# Reading the interface between a minibinder and a Crp/Fnr family regulator

The target is a Crp/Fnr family transcriptional regulator from Leptolyngbya, possibly just one domain of the protein.

Target sequence: MMIQTILLIEDHAALRANLAEMLELEGYRVIEAEDGSSGIKLATEERPNLIVSDFELPIFDGFDVLRLLRQNLETMNIPILFLTGAVENNDRLKILKDRGEKYLSKPCSLSKVLAEIRECLS

Starting binder, 64 residues: MKVREIRLRIKKNEEITFPVRLFKENGRYSVFLRHGKEIWFFKISKKISEDDAIKIARKVIKEL

Co-folded model of the target and the binder:
Amino acid sequence: MMIQTILLIEDHAALRANLAEMLELEGYRVIEAEDGSSGIKLATEERPNLIVSDFELPIFDGFDVLRLLRQNLETMNIPILFLTGAVENNDRLKILKDRGEKYLSKPCSLSKVLAEIRECLS
Amino acid sequence: MKVREIRLRIKKNEEITFPVRLFKENGRYSVFLRHGKEIWFFKISKKISEDDAIKIARKVIKEL
């Protein structure tokens, strides 16, 4: 039985730790990154099965993460699930939708996040 | 971490209490709340007071 690995990119430490714990309880291996640039480095080094990333990241936001991951042959095929505050940034939500990228709008329920993760990994 | 409770009146003589966990980092809050059997979470991108964070959480609960 193979354990699936999720790279979690979230700048807020308490949110990141709580989400990582919940994912680990579901049987996933979780690699944590506190910013977009370290997330991209870890994606390249660890080659996770899925990247779950907050879209609203300081300095190096979700578009930067998306662009660099899709330009790199080693990471371009790793599925990404964005968590976004769509209520606060409708223009960015439209861009993600137009590009066919997967996202969930906050507020999110844990069960909805887990269901979408399973779909991305299936 | 601060644990708060949000009370909402749903009927004439009935109130429901919603536990809310607030985590503050650099003036910004992340929020976890229980609504029924579900755990919901979000992050408030603006620097706001705790009272304003609670107002946002209350609005979120009313919309769930």

The target site combines a largely nonpolar surface (L15, L19, M22, L83, V113), an acidic cluster (E10, D11, D54, E56) beside H12, and a stretch running from K106 to S111. The binder's fourth strand pairs with this stretch, through backbone hydrogen bonds from I39 to target L110 and from F41 to target C108. Its second and third strands face target H12 through N18.

All structures and outcomes here are computed predictions, with no affinity measurements behind them. Each mutant is made from the current lead, initially the starting binder, and compared with it. Replacements always refer to binder residues.

## 1. F23Y

F23Y is expected to leave affinity about the same. On the second strand, either ring rests against target A14. The added hydroxyl finds no partner on the target, and the starting binder remains the current lead.

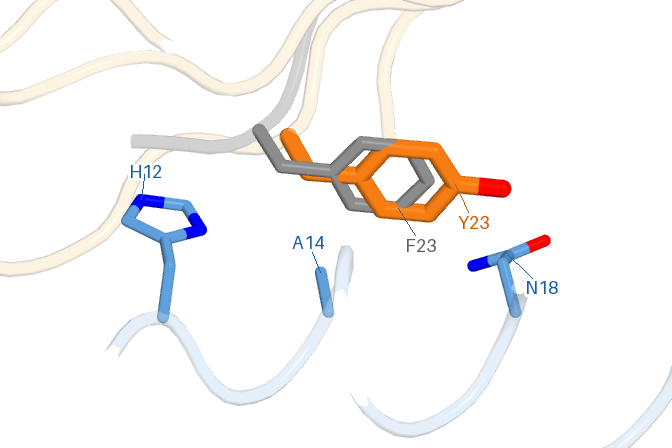
F23Y near target H12, A14 and N18, with the old side chain in gray, the new one in orange and target residues in blue. The close-ups each come from a single predicted structure, whose polar contacts are dashed; only those that persist from model to model count as bonds in the text.

## 2. F23N

The calculation is indifferent to F23N. Asparagine is much smaller and more polar than phenylalanine, yet it still touches target A14. This contact apparently does not require an aromatic ring. The current lead keeps F23.

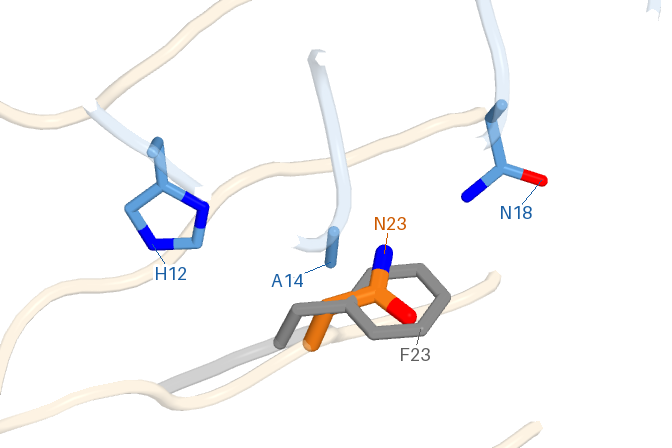
F23N with target H12, A14 and N18.

## 3. K37G

K37G is expected to enhance affinity and becomes the current lead. Neither residue at this loop position has a lasting contact with the target, although binder M1 now reaches target A14. Glycine allows backbone angles that other residues find costly and might ease the turn into the fourth strand, but the contacts do not establish a cause.

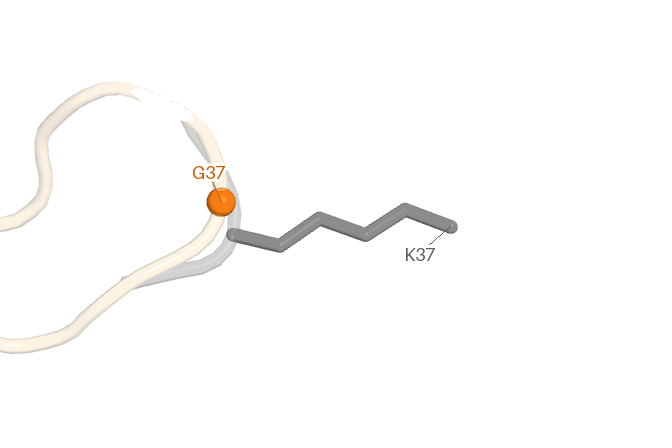
K37G, with no target residue near enough to draw.

## 4. V60L

The calculation disfavors V60L. Valine in the binder's helix lies against target P107; leucine keeps that contact and reaches target V87 too, while binder M1 leaves target A14. The longer side chain may nudge the binder out of its preferred position, so extra hydrophobic contact need not be a gain. V60 stays.

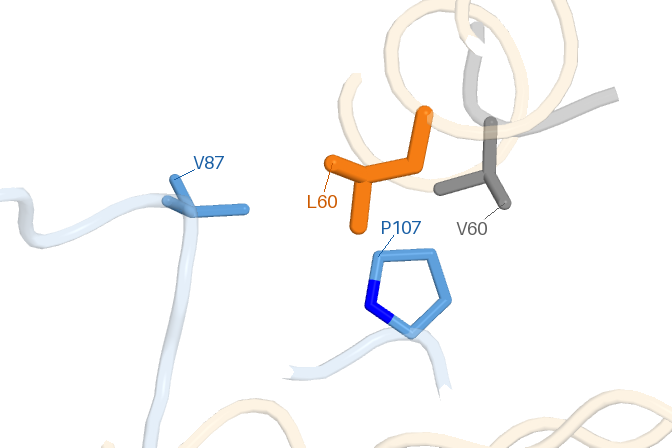
V60L with target V87 and P107.

## 5. K62E

Predicted affinity is essentially unchanged by K62E. This helix position has no persistent target contact with either charge, which probably explains why the reversal matters so little. It is not carried forward.

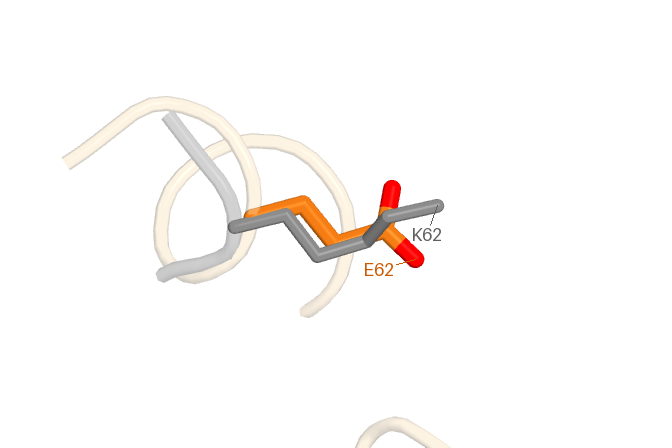
K62E, with no target residue close enough to appear.

## 6. E38N/F41L/F42Y

E38N/F41L/F42Y is strongly disfavored by the calculation, and no reliable binding arrangement emerges. In the current lead, E38 hydrogen-bonds to target S111, F42 rests on target P107, and F41 nestles among target L15, L19, L83, C108, L110 and V113. Leucine may fill that space less well than a broad ring, but the three fourth-strand replacements cannot be judged separately. All are dropped.

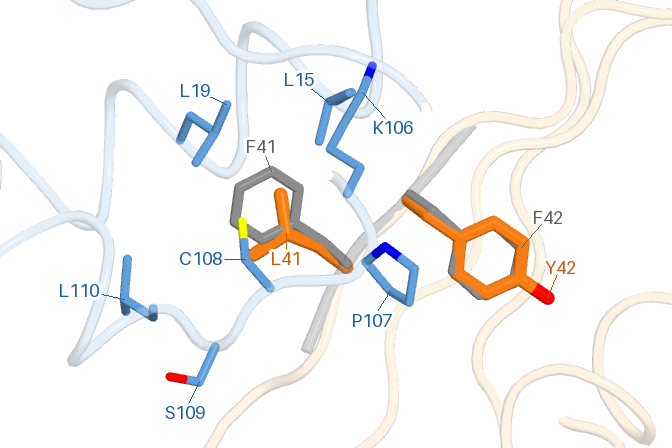
F41L and F42Y with target L15, L19 and K106 through L110.

## 7. S30D/E38N/F41I

S30D/E38N/F41I is expected to reduce affinity sharply. The binder cannot be placed with confidence, so only the old contacts can guide us. Aspartate puts a charge where S30 hydrogen-bonds to target H12, asparagine shortens the side chain that reaches target S111, and isoleucine removes the ring from the nonpolar patch. Any of these could contribute, and the current lead stands.

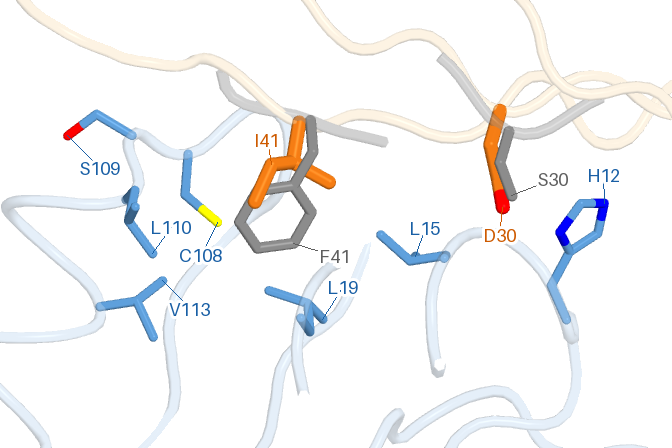
F41I and S30D with target H12, L15, L19, C108, L110 and V113.

## 8. W40Q/F41Y/F42Y

The calculation heavily disfavors W40Q/F41Y/F42Y and gives no trustworthy complex. Glutamine removes the large ring lying along target P107, C108 and S109, while both phenylalanines gain hydroxyls. At position 41, that polar group would face nonpolar surroundings, where shedding water is costly. This is a plausible cause, though not an isolated one, and the mutant is set aside.

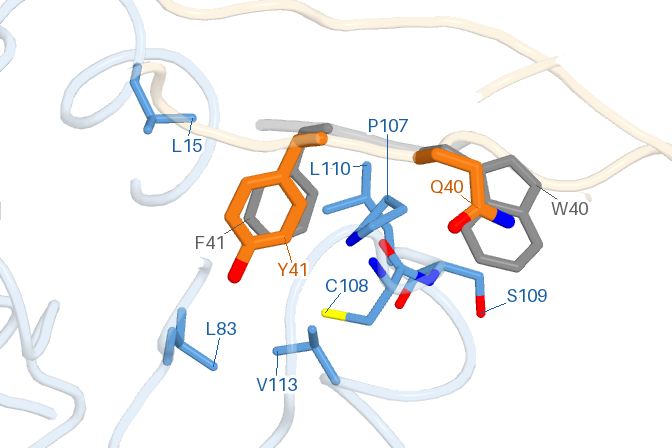
F41Y and W40Q with target L15, L83, P107 through L110, and V113.

## 9. E25V/E38H/I39Y

A large reduction in affinity is expected for E25V/E38H/I39Y. Valine still touches target H12 but cannot make the hydrogen bond from E25 to the backbone of target A13. H38 only grazes target S109 and S111. Y39 keeps the backbone pairing with target L110 but loses isoleucine's packing against it.

Elsewhere, binder F41 loses target L83, and the backbones of binder R28 and S30 bond to target H12 in place of the serine side chain. The losses seem to outweigh the gains, and nothing is kept.

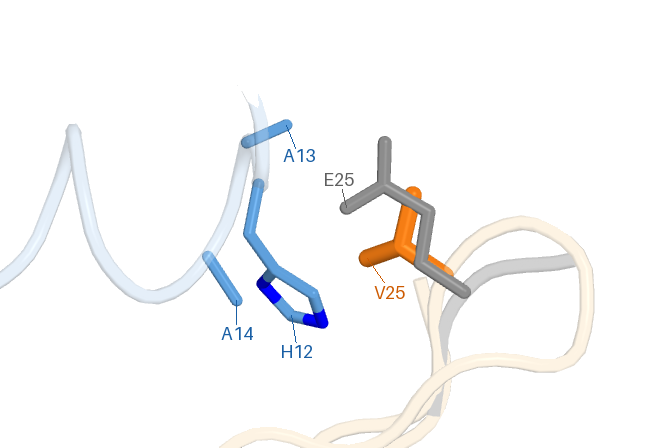
E25V with target H12, A13 and A14.

## 10. F23Y/S30A/K59E

F23Y/S30A/K59E is favored by the calculation and becomes the current lead. Alanine gives up serine's side-chain hydrogen bond to target H12 and packs against that residue instead. The backbones of binder Y23, R28 and A30 now hydrogen-bond to H12, and binder F42 gains target K106. Helix position 59 stays clear of the target.

A smaller residue at 30 may let H12 settle against the binder's sheet. F23Y alone was neutral, but neither S30A nor K59E is tested alone, so the credit belongs to the combination.

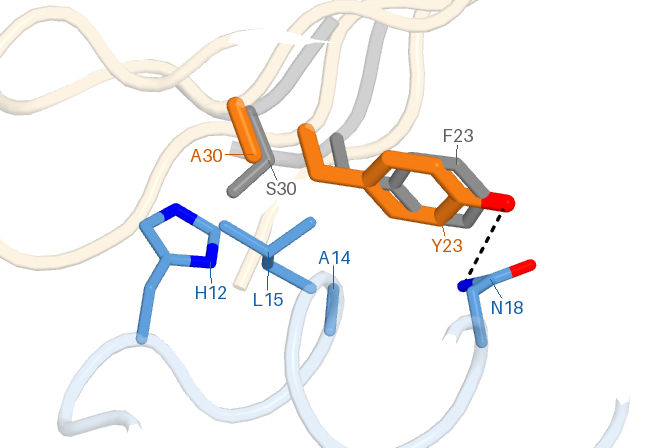
F23Y and S30A with target H12, A14, L15 and N18.

## 11. F32Q/I39V/F42Y

F32Q/I39V/F42Y is expected to reduce affinity. F32, on the third strand, covers target L15, N18 and M22, whereas glutamine only brushes N18. V39 preserves the pairing with target L110, and Y42 still lies on target K106 and P107.

Binder R28, F41 and K43 also lose contact with target H12, L83 and L15, respectively. Reduced nonpolar coverage at 32 is a reasonable suspect, without being singled out. The current lead is unchanged.

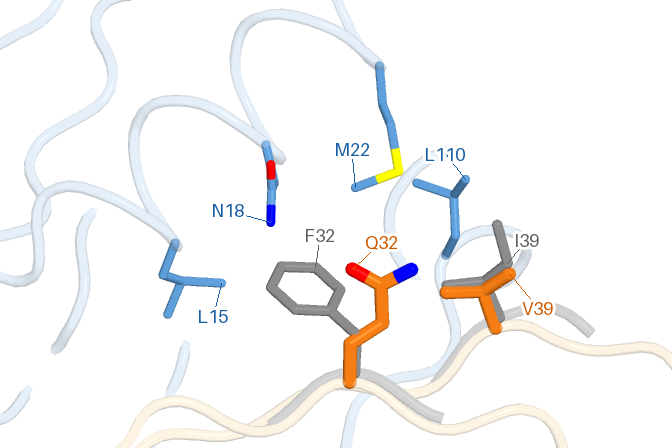
I39V and F32Q with target L15, N18, M22 and L110.

## 12. F32Y

On its own, F32Y is strongly disfavored by the calculation. Tyrosine keeps target L15 and N18 and even adds a hydrogen bond to N18, but it loses target M22. Accommodating the hydroxyl may shift the ring away from the methionine. Both polar substitutes at 32 lose M22, suggesting that nonpolar packing is worth more here than a new hydrogen bond. F32 stays.

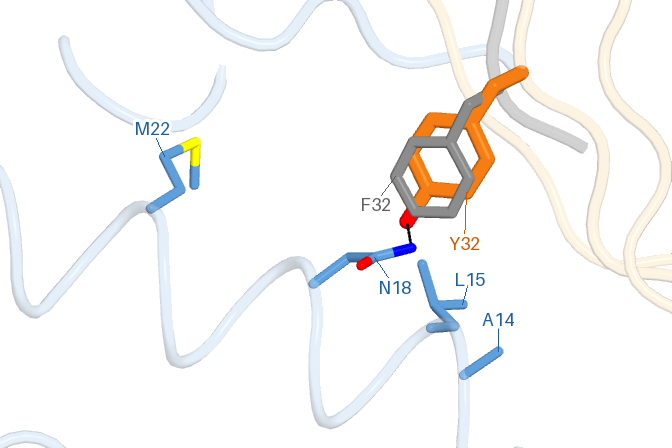
F32Y with target A14, L15, N18 and M22.

## 13. P19D

The calculation favors P19D, which joins the current lead. Neither residue at this second-strand position holds a contact with the target. Elsewhere, binder A30 gains target L15 and binder E38 bonds to the backbone of target L110 and S111, while binder M1 and W40 lose target A14 and P107, respectively.

Proline lacks a backbone NH and often distorts strands, so its removal may improve the sheet's shape. Any such effect would be indirect.

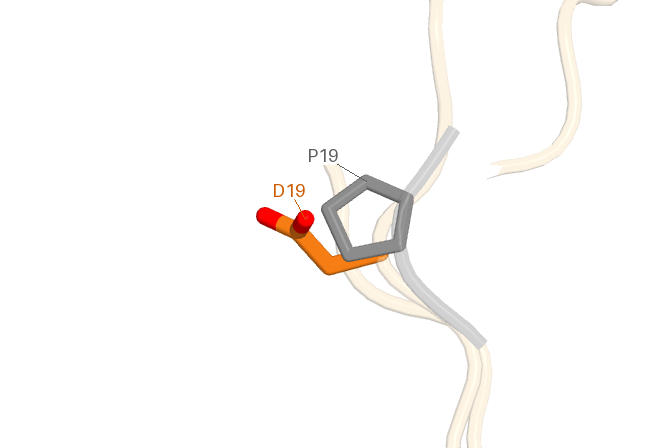
P19D, with no target residue within drawing distance.

## 14. W40H

W40H makes no appreciable difference to predicted affinity. Tryptophan touches target C108 and S109, and the smaller histidine retains only S109. The full bulk of tryptophan therefore seems dispensable, though the current lead keeps it.

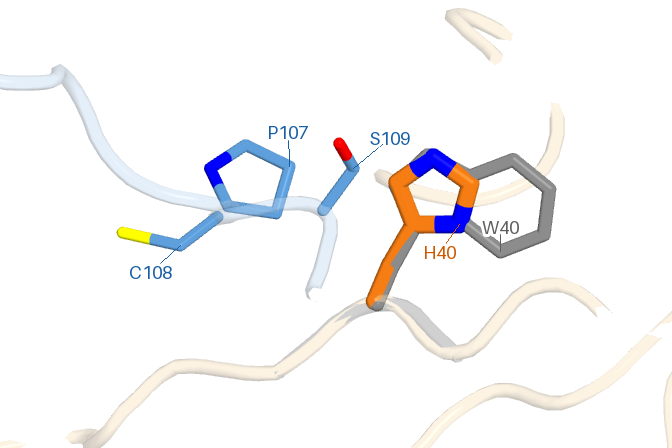
W40H with target P107, C108 and S109.

## 15. K11E/Y29F/W40H

The calculation neither favors nor disfavors K11E/Y29F/W40H. Binder position 11, on the first strand, has no regular target contact, and either ring at 29 only skims target H12. H40 again keeps just target S109. The added replacements look peripheral, and none of the three is adopted.

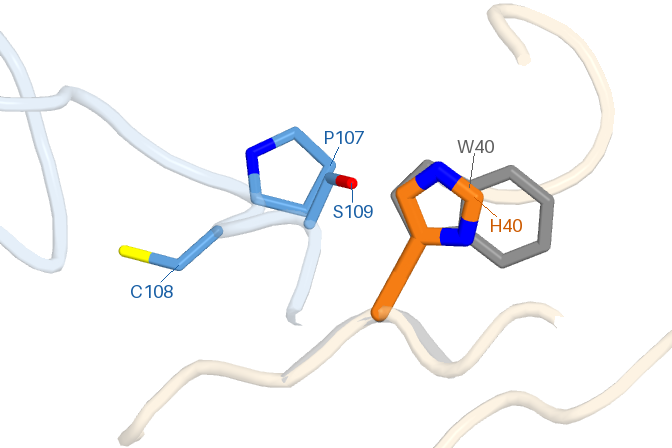
W40H, one replacement in this mutant, with target P107, C108 and S109.

## 16. Y23F/E25K/K43Y

Y23F/E25K/K43Y is expected to reduce affinity greatly. Binder K43 forms salt bridges with target E10, D11 and D54 and a hydrogen bond to the backbone of target E56. Uncharged tyrosine loses all of these and touches only target H12.

K25 trades the bond to target A13 for one to the backbone of target D11. F23 still meets target A14, but the backbone bonds from binder positions 23, 28 and 30 to H12 disappear. Leaving the acidic cluster without its positive partner is a likely cost, although K43Y is not isolated. The mutant is discarded.

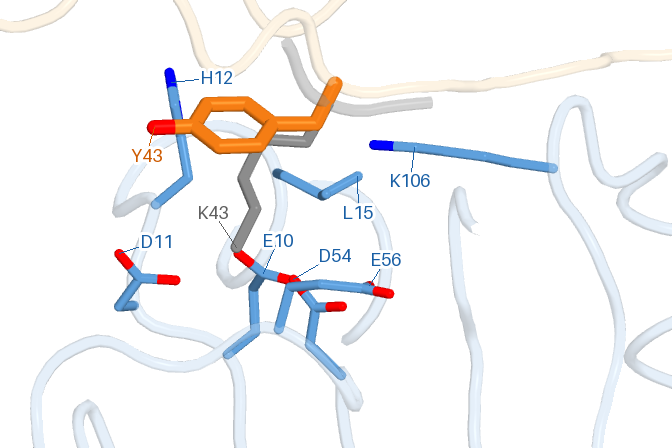
K43Y with target E10, D11, H12, L15, D54, E56 and K106.

## 17. E38Q

With E38Q, expected affinity holds roughly level. Glutamate touches target S109 and hydrogen-bonds to target L110 and S111, yet glutamine maintains none of this. Such bonds may gain little over bonds to water. The result also cautions against blaming position 38 for the earlier combined losses, though those used other residues. E38 remains.

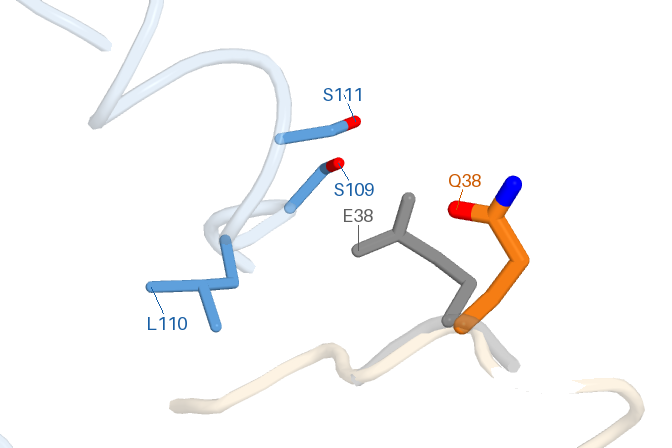
E38Q with target S109, L110 and S111.

## 18. S45E

S45E is about neutral in the calculation. The loop serine hardly reaches target E56, while glutamate brings a like charge near target D54 and E56, and binder K43 loses its bond to the E56 backbone. Meanwhile, binder E25 gains a hydrogen bond to target H12 and binder R28 a salt bridge to target D11. These effects may cancel, and S45 is retained.

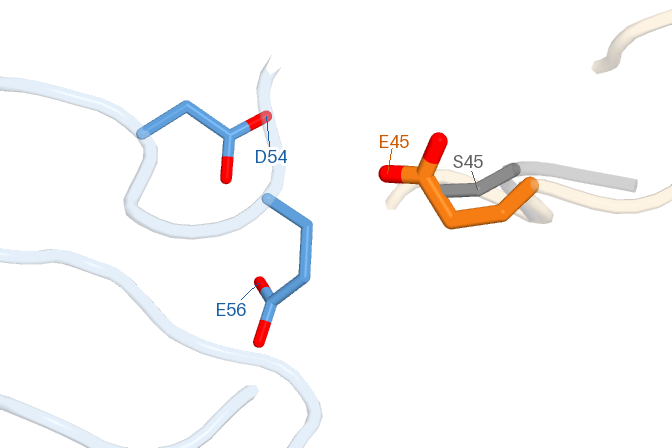
S45E with target D54 and E56.

## 19. E25V/A30E/F41L

The calculation strongly disfavors E25V/A30E/F41L, finding no dependable placement for the binder. Valine cannot supply the side-chain bond to target A13, glutamate adds bulk and charge where A30 fits against target H12 and L15, and leucine replaces the ring in the nonpolar patch. Their individual costs are unknown, and none is carried forward.

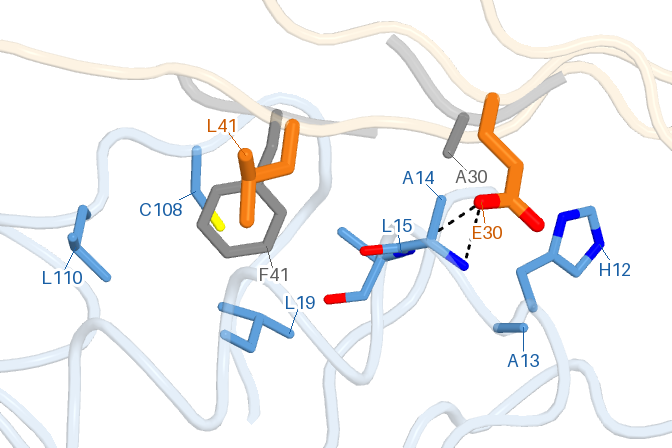
F41L and A30E with target H12 through L15, L19, C108 and L110.

## The resulting design

The best design overall is mutant 13, which carries P19D/F23Y/S30A/K37G/K59E. Its interface is predicted with confidence, and it is expected to have much higher affinity than the starting binder.

Final sequence: MKVREIRLRIKKNEEITFDVRLYKENGRYAVFLRHGGEIWFFKISKKISEDDAIKIAREVIKEL

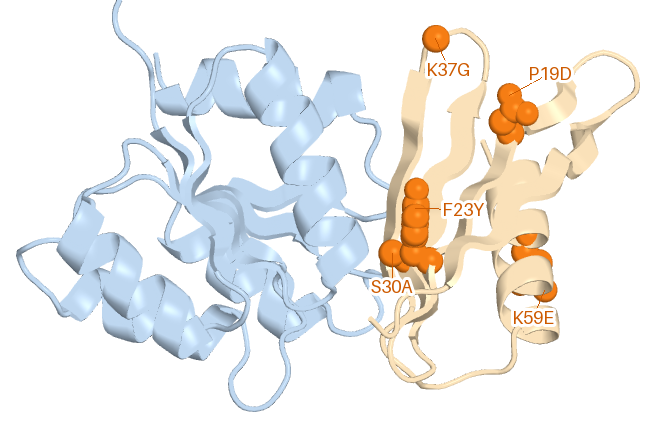
The whole final complex, with the target in pale blue, the binder in pale orange and side chains that differ from the start as orange spheres.

## What this target wants from a binder

The predictions favor a strand that pairs with target C108 and L110, supported by nonpolar side chains: binder F41 among target L15, L19, L83 and V113, binder I39 against target M22 and L110, and binder F32 over target L15, N18 and M22. The evidence is cleanest at 32, where even an added hydroxyl is strongly disfavored. Every mutant altering F41 fares very poorly, but each has other replacements too.

On the polar side, the favored design has positive K43 in the target's acidic cluster, E25 bonding to the backbone of target A13, and small A30 beside target H12. These preferences also come from combined replacements. Away from the interface, the calculation favors glycine at binder position 37 and aspartate over proline at 19, while positions 23, 38, 40, 45 and 62 tolerate the single replacements tried.

The predictions argue against polar groups at 32 and a longer side chain at 60. More tentatively, they argue against replacing F41, removing the charge at 43, or placing an acidic residue at 30.